The target is an Rrf2 family protein from Mesorhizobium: MKRNSRLSASLHALVHMAQVPDQPMTSEEIAGWLHTNPVVVRRMVAGLREAGILSAARGHGGGWTLARPATSISLADVATALEESFLSINTQPENPSCLVERSVNRHLDGFRLEVEQLLAAKLARVTLADIATECGEGIAAYKENRHAV

The starting design is a 93-residue minibinder: EELTEEERERRRRRRERNKAIADEVAEGERKKLKRNGFTKNQIDNIINNALDDDDDDDDDDDEADMRLHFAIFRLLLISYLAVLLLRSLLRSQ

Backbone model:
Amino acid sequence: MKRNSRLSASLHALVHMAQVPDQPMTSEEIAGWLHTNPVVVRRMVAGLREAGILSAARGHGGGWTLARPATSISLADVATALEESFLSINTQPENPSCLVERSVNRHLDGFRLEVEQLLAAKLARVTLADIATECGEGIAAYKENRHAV
Amino acid sequence: EELTEEERERRRRRRERNKAIADEVAEGERKKLKRNGFTKNQIDNIINNALDDDDDDDDDDDEADMRLHFAIFRLLLISYLAVLLLRSLLRSQ
Repeated sequence: MKRNSRLSASLHALVHMAQVPDQPMTSEEIAGWLHTNPVVVRRMVAGLREAGILSAARGHGGGWTLARPATSISLADVATALEESFLSINTQPENPSCLVERSVNRHLDGFRLEVEQLLAAKLARVTLADIATECGEGIAAYKENRHAV
Repeated sequence: EELTEEERERRRRRRERNKAIADEVAEGERKKLKRNGFTKNQIDNIINNALDDDDDDDDDDDEADMRLHFAIFRLLLISYLAVLLLRSLLRSQ
């Protein structure tokens, strides 16, 4: 099971809501996206609602929408609401791709803390809107360009 | 509940097609990462981690396409964050 799979899937669902604000997502649809049971989804949605990220759509039929503009919701806001940490990306030896982090970890513990704080601060400035723009353009490009053969 | 041989073969072909699509998107991201100063080994680790094989042989067509969509999203997300974070680290020097 991938370490960041749930956070990535949750961000994907939130970005989808940002891209299609007129179509609320039901808890069942969110559970399908996350490949998890409804109890986990209800707790996740409750946390996102408590944090002011999601709100219930009005009327019969329900569903969830973003409670505030995607430009105002950071990755740090999402991670806090889900009780997840982006800093876990530097904790596992099975992720050797972070060459700079590995070199730092071997030499200076104090420098590692400073790097982690810088990374956390930068991720706090990345919004759902930023992700929607970068990832949405790439997704649209692959669908539009489709290798139709 | 049990798959016919024809259905099993059709699902295999769809998984192969989806993998080809993901590989093409990954090639575009490899070029982007290379332009931003990542080494070949760093790029290989980033791309392989993002595209780690999560496919389920029992996926129907809708499930397989959804997994492709998620894999592409994860790839684009990790690539974007890697570039952003690398630029931040280089600037702090």

The site is a largely helical surface of the target, with hydrophobic residues such as L11, V15, L75, L119 and I131 set among polar ones such as H12, K122 and E134. The binder meets it mainly through its third helix. All structures and binding outcomes here are computed, and none has been measured. Each mutant is compared with the parent, the best design up to that point.

## Mutant 1: L77->I

L77, in the binder's third helix, rests against target I131. With L77->I, the design is predicted to bind worse, and no reliable pose emerges. Isoleucine matches leucine in size but branches closer to the backbone, which may suit both the helix and this contact less well.

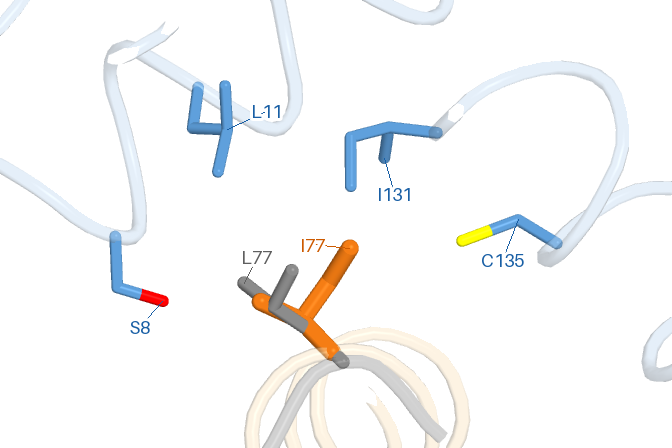
L77->I near target S8, L11, I131 and C135, with the old side chain gray, the new one orange and target residues blue. Throughout, dashed lines are the polar contacts of just the one model drawn; the description keeps to bonds found in a majority of the models.

## Mutant 2: L89->V

L89->V shortens a side chain that lies on target L118, near the end of the same helix. Predicted binding is about the same. The valine makes no consistent contact with the target, suggesting that this peripheral leucine contributes little.

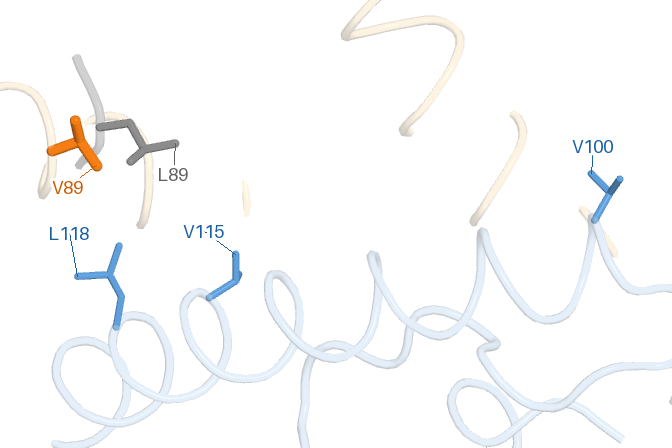
L89->V near target V100, V115 and L118.

## Mutant 3: H69->Y

Binder H69 sits against target I139, and H69->Y gives it a larger ring. The mutant is predicted to bind far worse. It has no trustworthy pose, so the cause is uncertain: tyrosine may be too long for the space, or lack a polar interaction open to histidine.

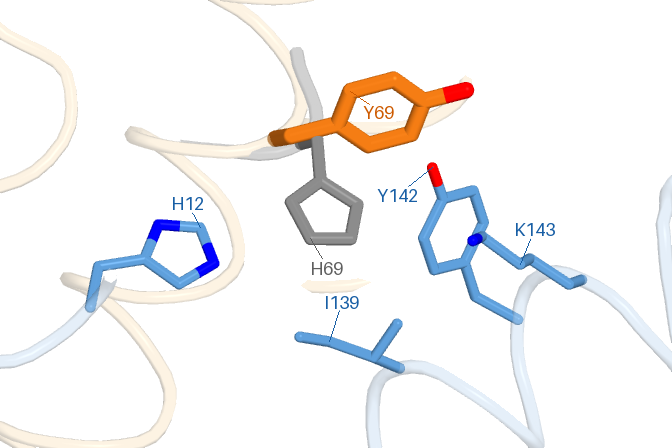
H69->Y, laid onto the parent's pose, near target H12, I139, Y142 and K143.

## Mutant 4: L81->A

L81->A cuts back to a methyl group the binder side chain that meets target L75. Far worse binding is predicted, and the complex cannot be modelled with confidence. Leucine probably fills a hydrophobic space here that alanine leaves empty.

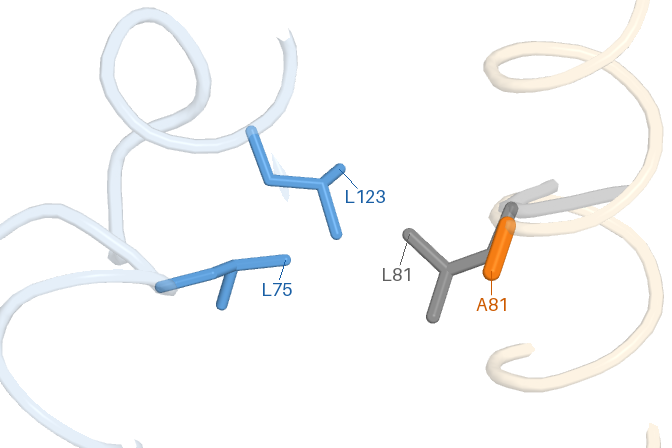
L81->A near target L75 and L123.

## Mutant 5: S88->A

S88->A removes the hydroxyl from a binder residue lying against target K122. The mutant is predicted to bind better and becomes the parent. Alanine only grazes target L118 and K122, so new contacts hardly explain the gain. Its stronger preference for a helix may be responsible.

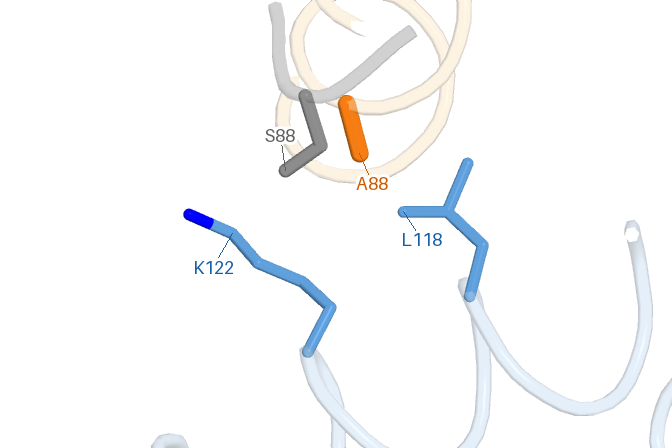
S88->A near target L118 and K122.

## Mutant 6: L84->N

In this parent, binder L84 also leans on target K122. L84->N, which substitutes a polar amide, is predicted to bind worse. Asparagine scarcely reaches the lysine, although binder Y80 gains contact with target I131. A lysine's stem is nonpolar and probably pairs better with leucine, which is also the better helix former.

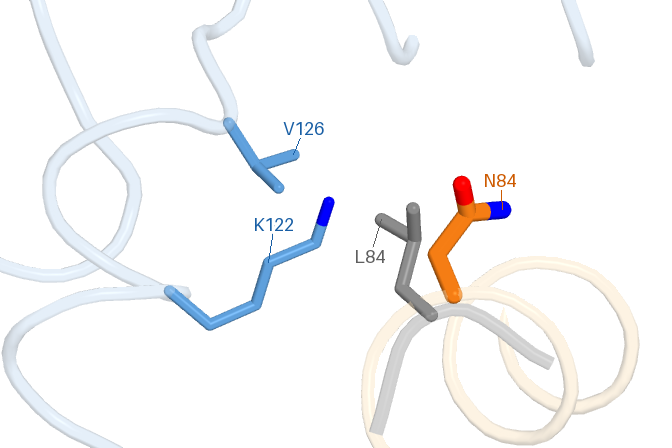
L84->N near target K122 and V126.

## Mutant 7: I78->F

I78 lies in the binder's third helix but has no lasting contact with the target. With I78->F the prediction is for better binding, and the mutation is carried forward.

The ring only brushes target S8, and most changes occur elsewhere. Binder F70 gains contact with S8 as L77 loses it, while binder L85 and L89 pick up target L123 and L119, respectively. The benefit may come from a small reseating of the helix.

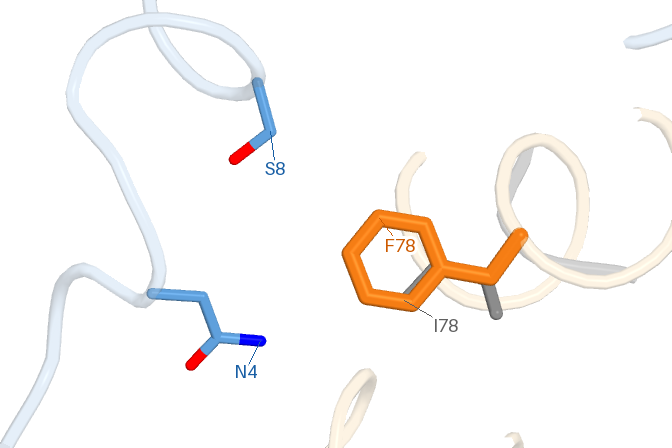
I78->F near target N4 and S8.

## Mutant 8: R74->D

R74->D reverses the charge of a binder residue that lies against target S8 and, in the starting design, was close to the like charge of target K2. The result is predicted to bind worse.

Aspartate is almost out of reach of S8. Binder E63 and R67 lose target H35, and binder M66 loses target W33, although F70 and L89 gain contacts. Arginine's length and helix preference seem to outweigh any benefit from an opposite charge near K2.

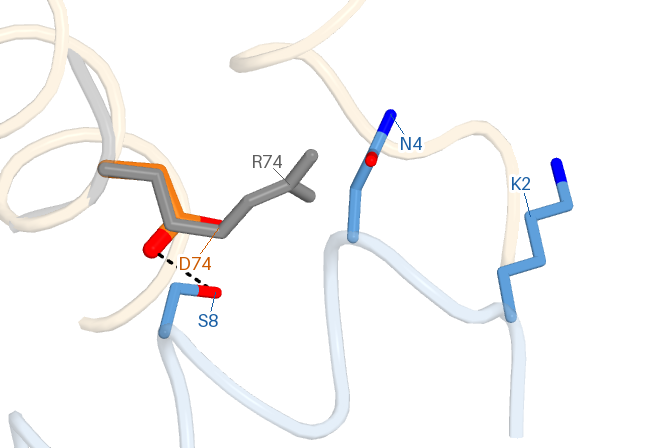
R74->D near target K2, N4 and S8.

## Mutant 9: F70->Y

The ring of binder F70 covers target S8, A9 and H12, and F70->Y adds a hydroxyl to it. This mutant is predicted to bind better, making it the new parent.

Tyrosine keeps the packing and forms hydrogen bonds to target S8 and to the backbone of S5 and A9. Nearby, binder M66 gains contact with target H35 as E63 and R67 lose theirs. The hydroxyl probably helps because polar partners are already waiting at the edge of the ring.

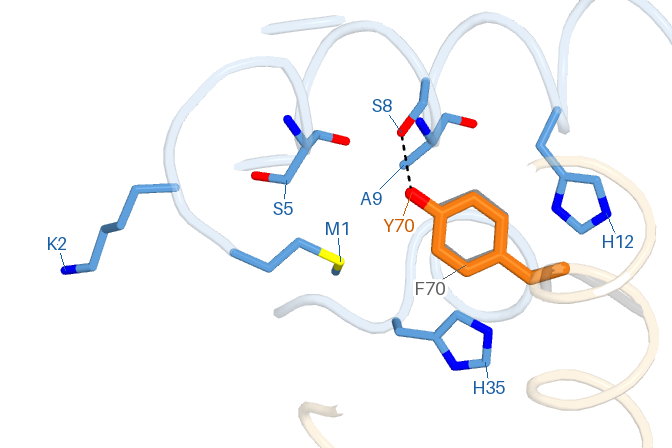
F70->Y near target S5, S8, A9 and H12.

## Mutant 10: F73->L

Binder F73 nestles among target L11, H12, V15, I131 and C135. F73->L keeps it hydrophobic but removes the ring. The models have this mutant binding far worse, with no dependable pose. The pocket appears to need the size and flat shape of phenylalanine.

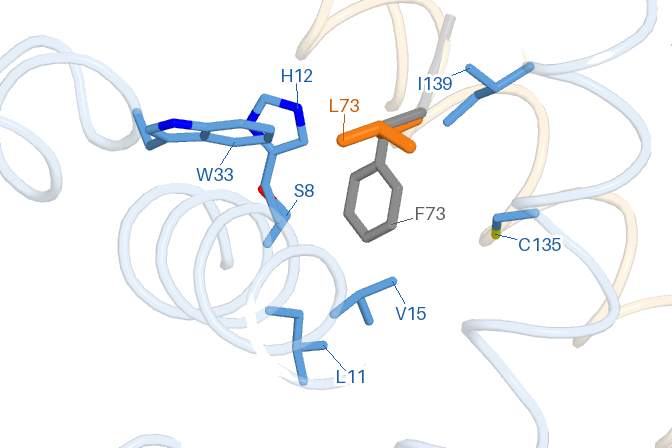
F73->L, laid onto the parent's pose, near target L11, H12, V15 and C135.

## Mutant 11: I72->L

I72->L moves the branch point of a binder side chain that contacts target Y142. Predicted binding hardly changes, and the parent is kept. Leucine turns to target I139, binder L68 loses Y142, and binder I21 and L77 gain target R146 and C135, respectively. The gains and losses seem to cancel.

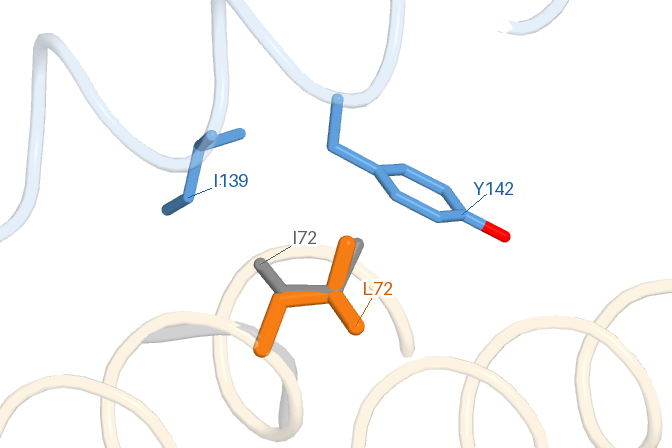
I72->L near target I139 and Y142.

## Mutant 12: F73->Y

F73->Y adds a hydroxyl to the binder ring held by target L11, H12, V15, I131 and C135. It is predicted to bind far worse.

Tyrosine stays in the pocket and even forms a hydrogen bond to the backbone of H12, but it loses I131. Farther along the helix, binder L85 and L89 lose target L123 and L119. Unlike the polar surroundings of position 70, this mostly nonpolar pocket probably accommodates a hydroxyl poorly. Taken with F73->L, the result suggests a close fit to phenylalanine.

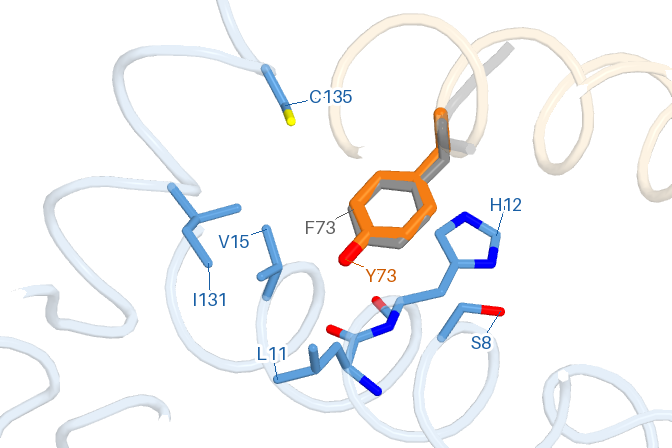
F73->Y near target L11, H12, V15, I131 and C135.

## Mutant 13: L81->F

L81->F enlarges the binder residue facing target L75. The prediction is worse binding. The ring keeps L75 and reaches target F86 and L123, but binder L85 loses target L119 and L123, and M66 loses target H35. The extra bulk may displace its neighbors. Since alanine also fares poorly, leucine looks close to the size this space accepts.

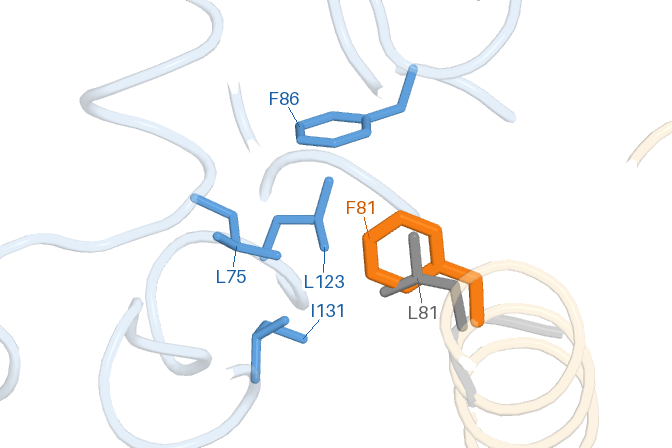
L81->F near target L75, F86, L123 and I131.

## Mutant 14: D54->E

D54 belongs to an aspartate-rich binder loop and makes no regular contact with the target. D54->E leaves predicted binding essentially unchanged. Glutamate finds no partner either, although the pose shifts and binder Y70 gains target H35. The length of this acidic side chain seems to matter little.

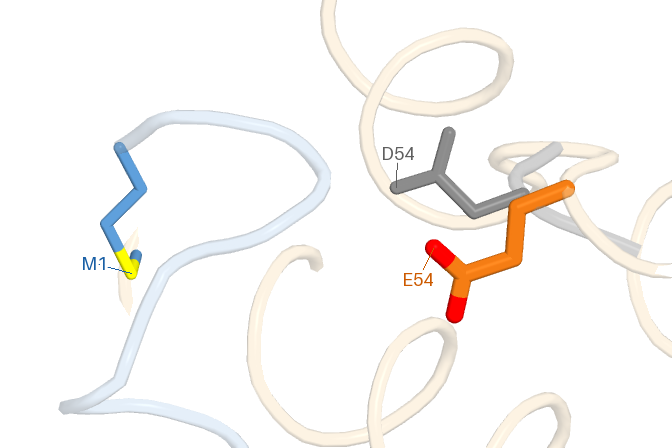
D54->E near target M1.

## Mutant 15: L89->F

Binder L89 now rests on target L119, and L89->F puts a ring in its place. The mutant is predicted to bind about as well as the parent. Phenylalanine merely skims target L118. As with valine, the outcome suggests that this end of the helix is tolerant of side-chain size.

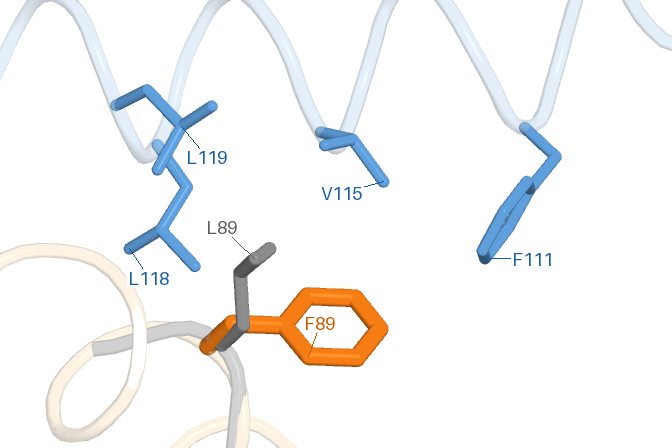
L89->F near target F111, V115, L118 and L119.

## Mutant 16: M66->E

M66->E introduces a charge where the binder lies across target W33 and H35. The design is predicted to bind worse. Glutamate retains only faint contact with either ring. Methionine's flexible, nonpolar chain probably suits these aromatic surfaces better than a carboxylate, which prefers water.

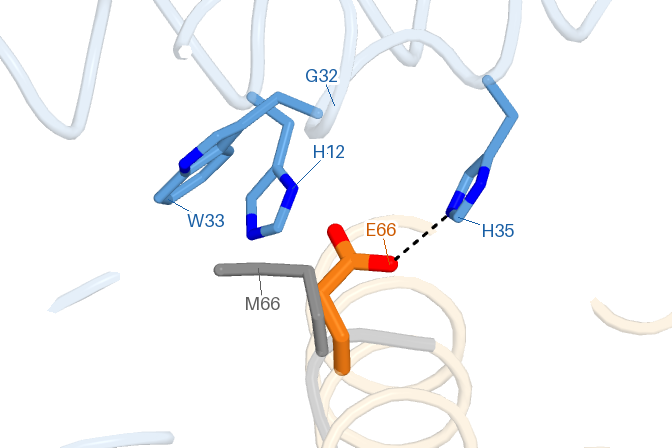
M66->E near target H12, G32, W33 and H35.

## What the target favors

The best design carries F70->Y/I78->F/S88->A. It is predicted to bind far better than the starting design, and its interface is modelled with confidence.

Its sequence is: EELTEEERERRRRRRERNKAIADEVAEGERKKLKRNGFTKNQIDNIINNALDDDDDDDDDDDEADMRLHYAIFRLLLFSYLAVLLLRALLRSQ

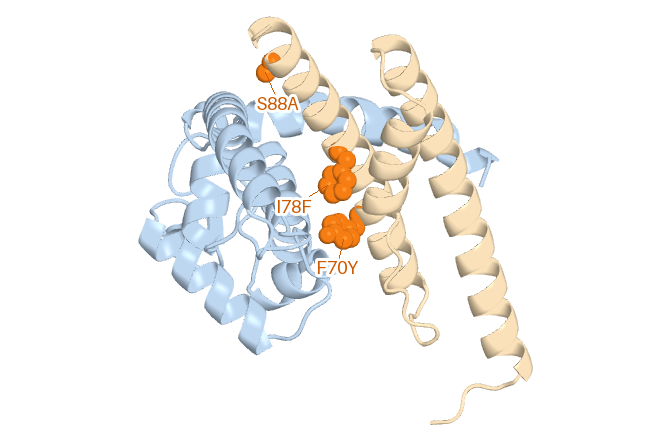
The final complex, with the target pale blue, the binder pale orange and the side chains that differ from the start as orange spheres.

The predictions favor a helix anchored by phenylalanine at binder position 73, in the pocket formed by target L11, H12, V15, I131 and C135. They also favor histidine at 69, which in the final model touches target W33 and I139 and forms a hydrogen bond to H12. Leucines at 77 and 81 continue the hydrophobic face against target I131 and L75.

Around this core, the models prefer tyrosine at 70 and arginine at 74, both hydrogen bonded to target S8. Methionine suits position 66, over target W33 and H35, and leucine at 84 and alanine at 88 suit the region around target K122. Phenylalanine is preferred at 78, apparently for an indirect effect. Positions 54, 72 and 89 tolerate the substitutions tried.

The predictions argue most strongly against leucine or tyrosine at 73, tyrosine at 69 and alanine at 81. They also disfavor isoleucine at 77, phenylalanine at 81, acidic residues at 66 and 74, and asparagine at 84. An added contact or hydrogen bond appears to help only when the core packing survives it.